# Tuning a minibinder against a peptidase S11 domain protein

The target is a peptidase S11 D-Ala-D-Ala carboxypeptidase A C-terminal domain-containing protein, possibly just one domain of it.

Target sequence: MALYENLIREEKDGTISFGDYTLEAKQKVSDFQHNGDLYKVKTFHEITKLEKNGLFVYESVPGTAVSHLDISEKEVSFFVKGNEDAQITLELEAEKEYKIFIDGTNVGKMKTNLGGKLVISTELNCEREVEVRVIKL

Starting minibinder, 87 residues: SRAEELLAAFANVISWSLAIWSRLVDRYVQDPRIRQEFQQDLSAFRQEAQAILADGRDAYERLQGLLNRMQPVAVQYAEESMKLKDQ

The predicted pose of the binder on its target:
Amino acid sequence: MALYENLIREEKDGTISFGDYTLEAKQKVSDFQHNGDLYKVKTFHEITKLEKNGLFVYESVPGTAVSHLDISEKEVSFFVKGNEDAQITLELEAEKEYKIFIDGTNVGKMKTNLGGKLVISTELNCEREVEVRVIKL
Amino acid sequence: SRAEELLAAFANVISWSLAIWSRLVDRYVQDPRIRQEFQQDLSAFRQEAQAILADGRDAYERLQGLLNRMQPVAVQYAEESMKLKDQ
């Protein structure tokens, strides 16, 4: 069974959870609706990808499971779990500076490029989730 | 001193991130020529971080600048590592 029912679900607090790094073959959900937006998930052990209204939001290599993804004007936050170290790419506002916290540790400030992309890396293991907070300055 | 402890912690975060990134490049960048280029970039970033710490002058600001310069290279690595998996 997938880590989350249907590979993506709405949480009680209105955030979303998605992805399943245990899958051997790529699985997709194309038409998940949440708060008037349309989400698409592609996930298995090699990648997890989330799109919102056809636009990139989150990718990881290798696959990950994300819980409680919360996107607001000033902050993107989520918990992430996986079997191994991961590279995570987020789509944010272009040419903006963000403060990054991983498990509560300030890992510095990063400025997004003209395309709005920001890349972080973190150690993951299957025993616990890692909290990521990305705060617009 | 307290300031030295905070600087060391920041430098450790950068070093830790570069180490993780190096392992991801080795594992997920398929083209050996491109992989070598990325590893050379990572080595240069690590050497620069160490030089900033050894110099000590404006070290926090200079490490922060280094972190910002790492980002466009990290975006290139992310795009390269995902080429075959996002079909």

The site consists of target strands and nearby loops. Binder helix 1 runs from target V107 and G108, past S121, to acidic E84 and D85. Helix 3 crosses the target's hydrophobic M110 and V119 and ends near its E46 and I47.

All structures and binding effects described here come from computation rather than experiment. Each design mutates the current lead, meaning the best binder so far, and is compared with it.

## 1. What does W21E do in helix 1?

Predicted binding is about unchanged, so the start remains the current lead. Binder W21 only grazes target S121, whereas glutamate hydrogen-bonds to target Q87 and S121. The cost of stripping water from a carboxylate may cancel the benefit of those bonds.

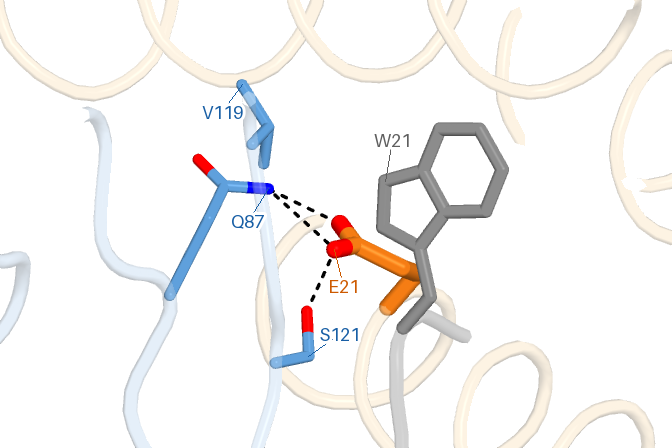
W21E is shown with the old side chain gray, the new one orange, and target Q87, V119 and S121 blue. Each close-up shows one of several predicted models, with close polar atoms joined by dashes; the text counts only contacts that most of the models share.

## 2. How does R23H fare?

The prediction is a tie, and R23 stays. Arginine forms a salt bridge with target D85, while the shorter, mostly neutral histidine just brushes target E84. Binder M82 and K85 also lose their packing against target V61. The contacts do not explain why these changes are tolerated.

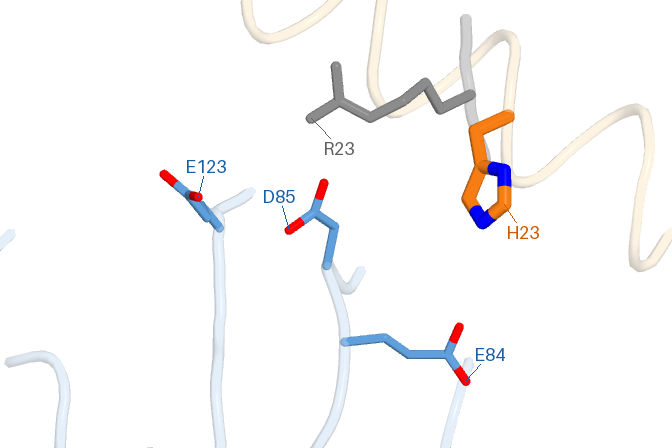
R23H is shown with target E84, D85 and E123.

## 3. What follows from F10T?

Modelled binding holds level, and the mutation is not kept. Binder F10 rests against target G108, but threonine finds no lasting contact. Elsewhere, binder W21 gains hydrogen bonds to target Q87 and S121, and binder Q64 shifts its packing from target K109 to G108, which may compensate.

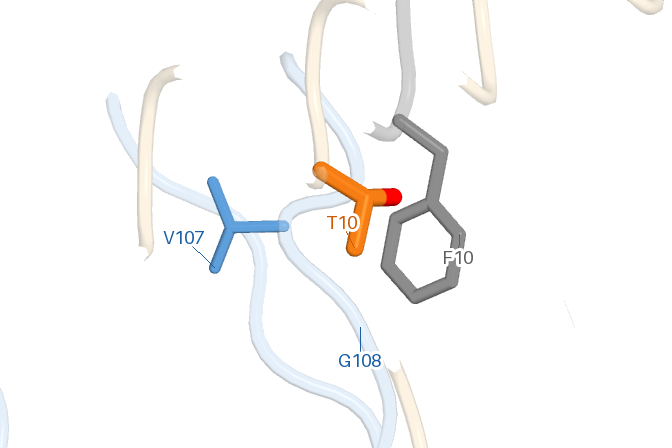
F10T appears with target V107 and G108.

## 4. What does K85F do at the end of helix 3?

It brings a predicted gain and becomes the current lead. Lysine makes a salt bridge with target E46, a backbone hydrogen bond to K26, and packing contacts with E46, I47 and V61. Phenylalanine gives up the polar links and lies against target F44, E46 and I47. The aromatic and aliphatic side chains of this patch plausibly suit a ring better than a charged chain.

Target E46 finds new partners, a salt bridge with binder R27 and a hydrogen bond with Y28, while binder S17 bonds to target S121. These shifts may contribute, although binder M82 leaves target V61 and binder D86 loses its salt bridges with target K42 and K49.

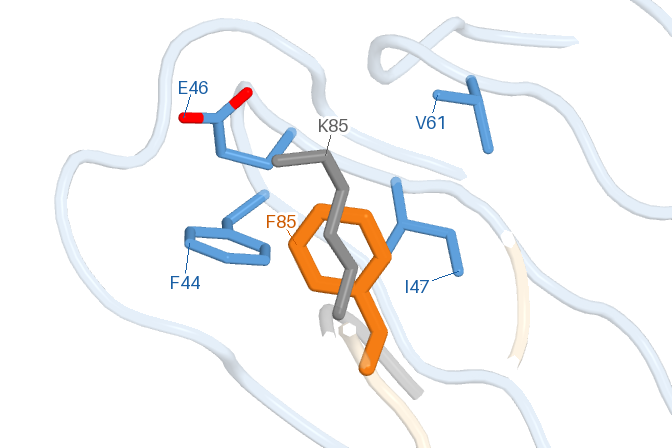
K85F is drawn with target F44, E46, I47 and V61.

## 5. How does Q71M affect the middle of helix 3?

The result is a predicted loss, so Q71 stays. Glutamine packs against target M110 and hydrogen-bonds to the backbone of V119. Methionine touches target M110, L118 and V119 but cannot replace that bond, and binder L67 loses contact with target G108. In this lead, extra packing seems a poor trade for the amide.

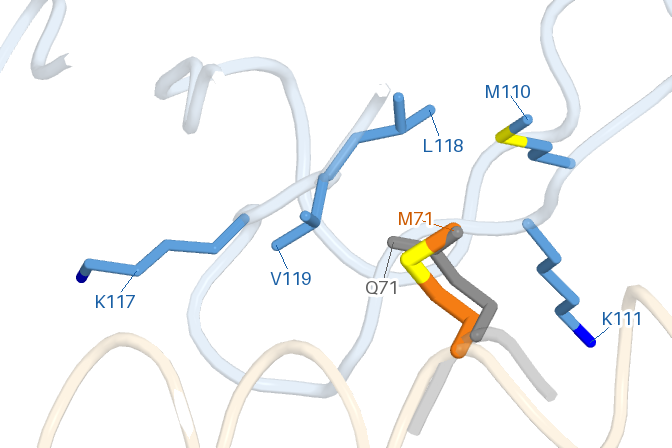
Q71M is shown with target M110, L118 and V119.

## 6. What happens with R27N?

Little changes in the prediction, and R27 is retained. Arginine forms salt bridges with target E46 and E84, whereas the short, neutral asparagine has no stable partner. Water may compete well enough for these charges that the bridges add little.

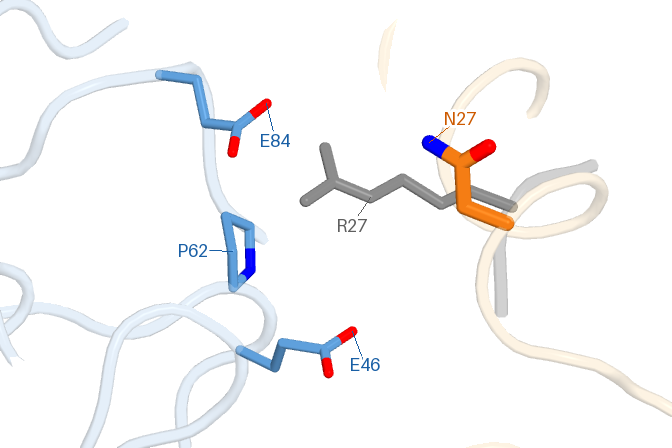
R27N appears with target E46, P62 and E84.

## 7. What is the effect of D86W?

It is predicted to be neutral and is set aside. In the current lead, binder D86 only skims target K42 and K49. Tryptophan likewise skims K42, and the binder's own Q87 gains a backbone hydrogen bond to that lysine. The large ring apparently finds little surface to cover.

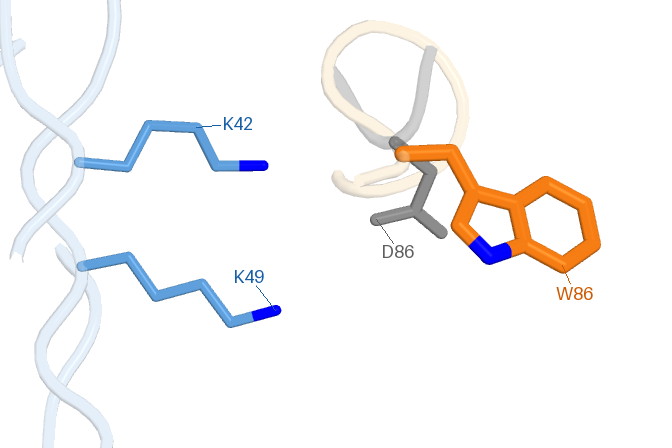
D86W is drawn with target K42 and K49.

## 8. How does V13N compare?

A predicted gain makes this design, V13N+K85F, the current lead. Both valine and asparagine pack against target V107, so the contacts do not explain the improvement. An amide can pair with a strand's backbone, but no such bond appears in this design.

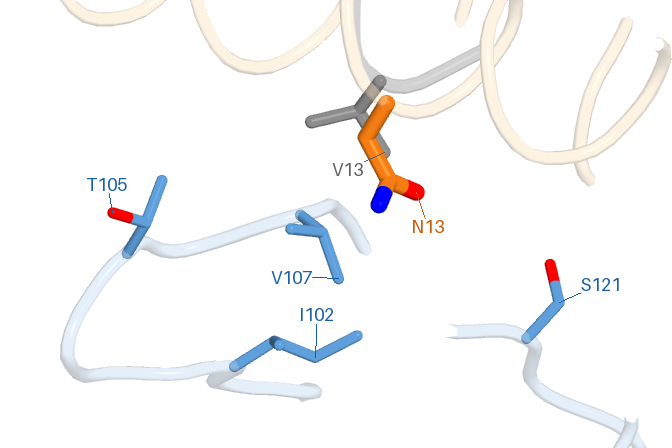
V13N is shown with target I102, T105, V107 and S121.

## 9. What comes of V75Q?

It gives a predicted loss and is dropped. Binder V75 sits against target K117 and V119. Glutamine keeps both contacts, adds packing and a hydrogen bond with target N113, and bonds to the K117 backbone. Immobilizing and dehydrating a flexible polar chain may cost more than these additions return.

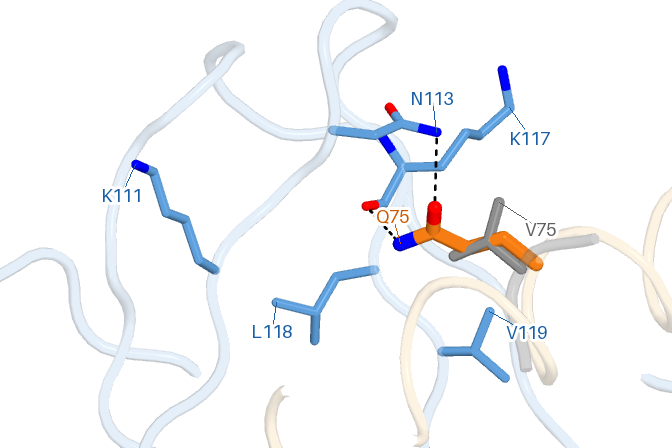
V75Q appears with target N113, K117 and V119.

## 10. What does A9I change?

Expected binding stays about the same, and A9 remains. Alanine and isoleucine both make only glancing contact with target T105, suggesting that this position is too peripheral for added bulk to matter.

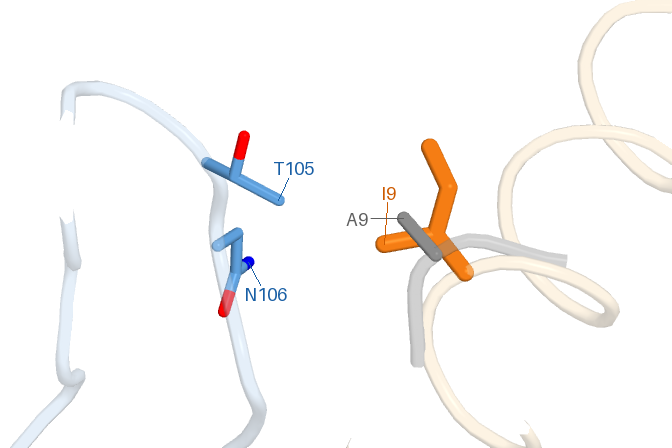
A9I is drawn with target T105 and N106.

## 11. How does the binder respond to Q71W?

The predicted loss is large, and the current lead stands. Tryptophan packs against target M110 and V119, as glutamine does here, but lacks the bond to the V119 backbone. Binder L67 also loses its packing with target G108, and binder V75 with target K117. The bulky ring probably disturbs its neighbours as well as removing a polar anchor.

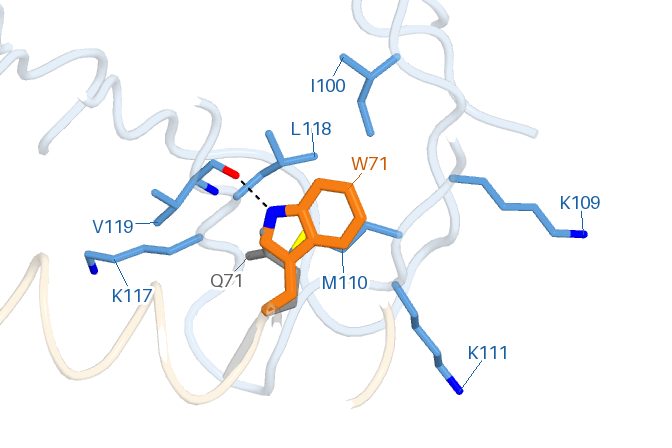
Q71W is shown with target I100, M110, K117 and V119.

## 12. What does Q71M do alongside V13N+K85F?

Again there is a predicted loss, and Q71 is kept. Methionine adds contact with target L118 but forfeits the V119 backbone bond. Binder L67 comes away from target G108, and binder V75 from target V119. Binder W21 gains a hydrogen bond to target Q87 and packing with V119, apparently too little to compensate.

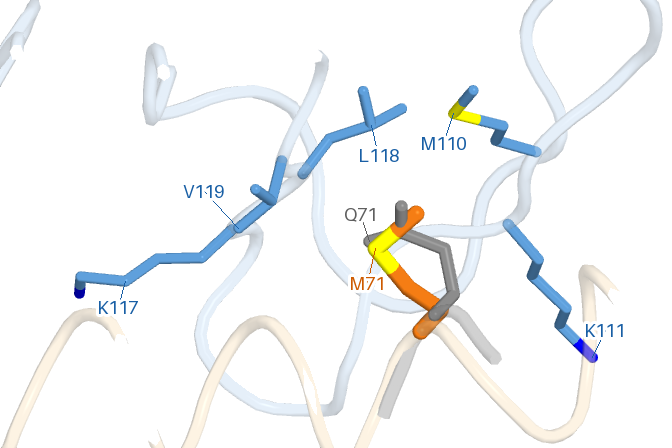
Q71M appears with target M110, K117, L118 and V119.

## 13. How does Q71L fare?

Leucine also produces a predicted loss and is discarded. It lies against target M110, L118 and V119 without glutamine's backbone bond, and binder V75 loses its packing with V119. A hydrocarbon side chain may leave that target backbone group without a polar partner.

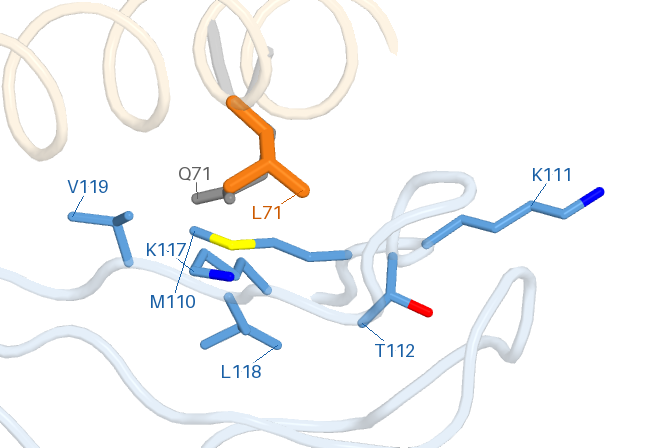
Q71L is drawn with target M110, L118 and V119.

## 14. What happens with W16S?

This mutation yields a predicted gain, making V13N+W16S+K85F the current lead. Binder W16 hardly reaches target E123 in the preceding lead, whereas serine hydrogen-bonds to it. Binder L6 also gains packing against target N106. A small hydroxyl likely suits this acidic loop residue better than an underused ring, and may let helix 1 settle.

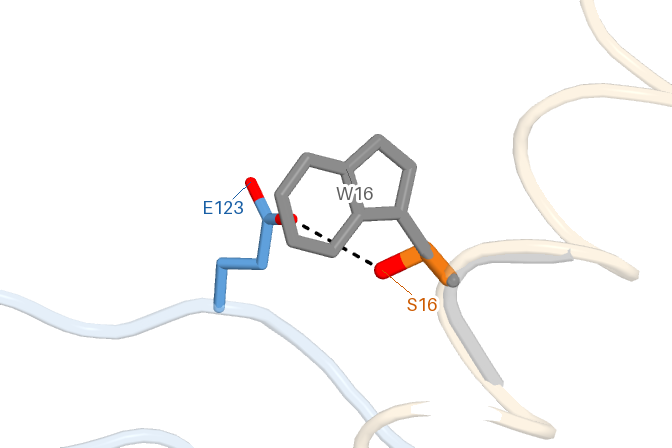
W16S is shown with target E123.

## 15. What is the effect of L67F?

The design shows a predicted loss, so L67 stays. Leucine fits against target G108 and M110, while phenylalanine keeps M110 but exchanges G108 for I100. Both side chains are hydrophobic, which points to shape as the likely difference.

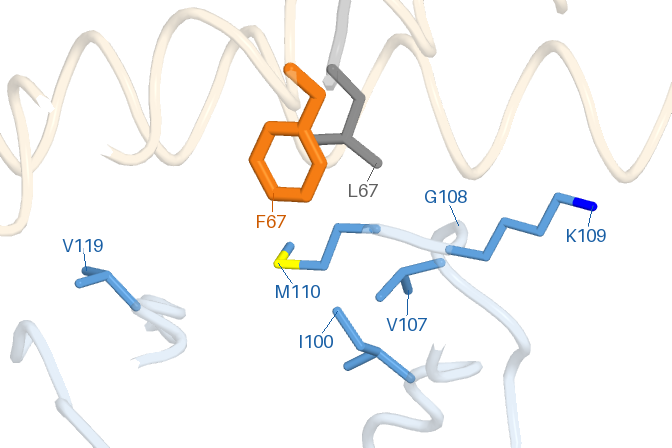
L67F appears with target I100, G108 and M110.

## 16. What follows from A78S?

No clear change is predicted, and A78 remains. Alanine lightly touches target Q87, T89 and V119. Serine hydrogen-bonds to T89, while binder L6 loses its packing with target N106. The new bond may merely replace one with water.

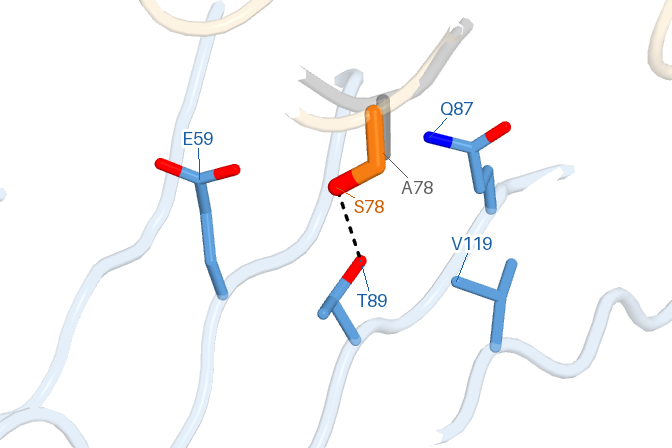
A78S is drawn with target E59, Q87, T89 and V119.

## 17. How does F10L compare?

It earns a predicted gain and joins the current lead. Phenylalanine packs against target V107 and G108, which leucine only grazes. However, binder N13 now hydrogen-bonds to the target V107 backbone, and binder W21 to target S121, although binder V75 loses its packing with target V119.

A smaller side chain may let N13 approach the strand. Shrinking this position is not always enough, since F10T was neutral. Leucine's hydrophobicity could matter, or the difference could lie in the earlier lead, which lacked N13.

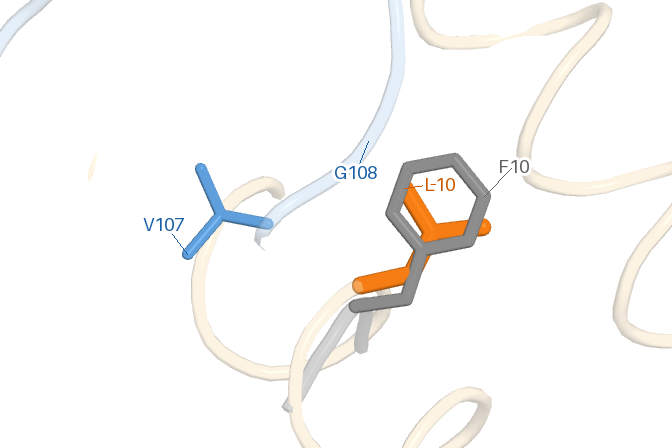
F10L is shown with target V107 and G108.

## 18. What does S81I change?

Predicted binding is essentially level, so S81 stays. Serine brushes target V61 and Q87, whereas isoleucine packs against V61. Binder W21, Q71 and V75 gain packing with target V119, but binder Y77 comes away from target Q87. Why the added packing brings no benefit is unclear from the contacts.

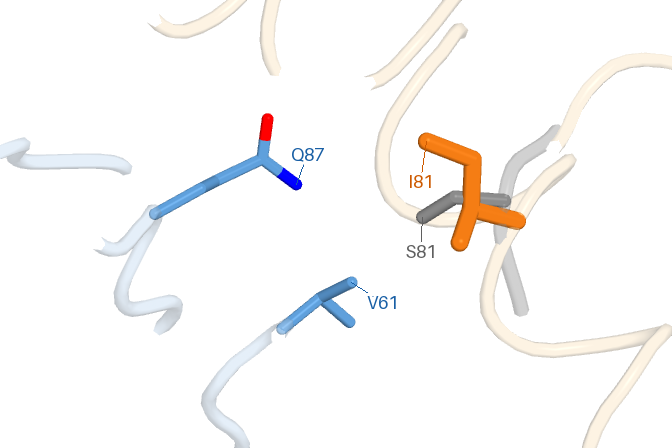
S81I appears with target V61 and Q87.

## 19. What does Q71M do with F10L+W16S also present?

This time the prediction is a tie, and the current lead is kept. Methionine again trades the bond to the target V119 backbone for packing across M110, L118 and V119. Binder S16 loses its bond to target E123, and binder Y77 its contact with target Q87.

Binder W21 and V75 both gain packing with target V119, whereas V75 lost it in design 12. That may offset the missing bonds, suggesting that a mutation's cost depends on the surrounding sequence.

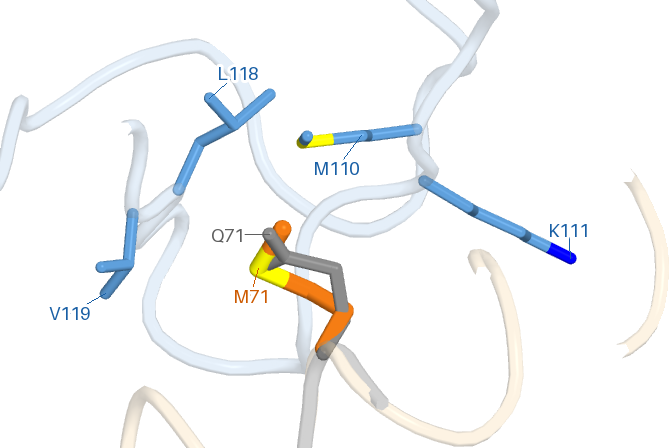
Q71M is drawn with target M110, K111, L118 and V119.

## What this target wants from a binder

The best design is F10L+V13N+W16S+K85F, with a large predicted gain over the start and a confidently modelled interface.

Final sequence: SRAEELLAALANNISSSLAIWSRLVDRYVQDPRIRQEFQQDLSAFRQEAQAILADGRDAYERLQGLLNRMQPVAVQYAEESMKLFDQ

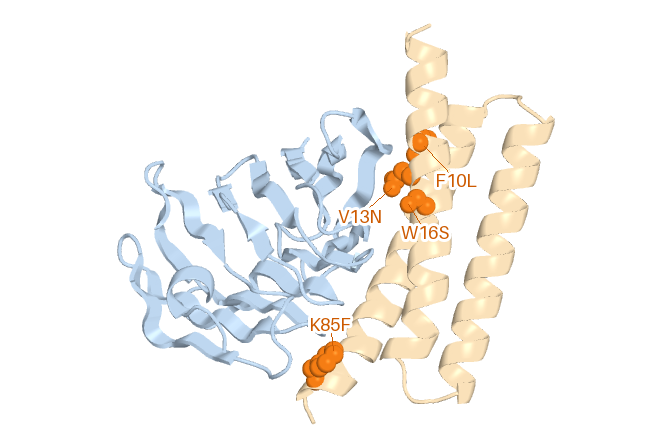
The whole complex shows the target in pale blue and the binder in pale orange, with the side chains of F10L+V13N+W16S+K85F as orange spheres.

On binder helix 3, the predictions favor an amide flanked by aliphatic side chains. Q71 bonds to the target V119 backbone, L67 covers target G108 and M110, and compact V75 meets target K117. At the helix's end, they favor aromatic F85 against target F44 and I47.

On helix 1, they favor modest side chains: leucine at 10, asparagine at 13 to reach the target V107 backbone, and serine at 16 for target E123. Binder I20, L24, Y28, Q64 and M82 also carry contacts, but no alternatives are tested there.

The predictions argue against rings at binder positions 67 and 71 and against glutamine at 75. Hydrophobic replacements for Q71 at best break even. Removing the salt bridges of binder R23 or R27, or adding hydrogen bonds through W21E or A78S, barely alters predicted binding, so an extra contact is not by itself a reason to keep a mutation.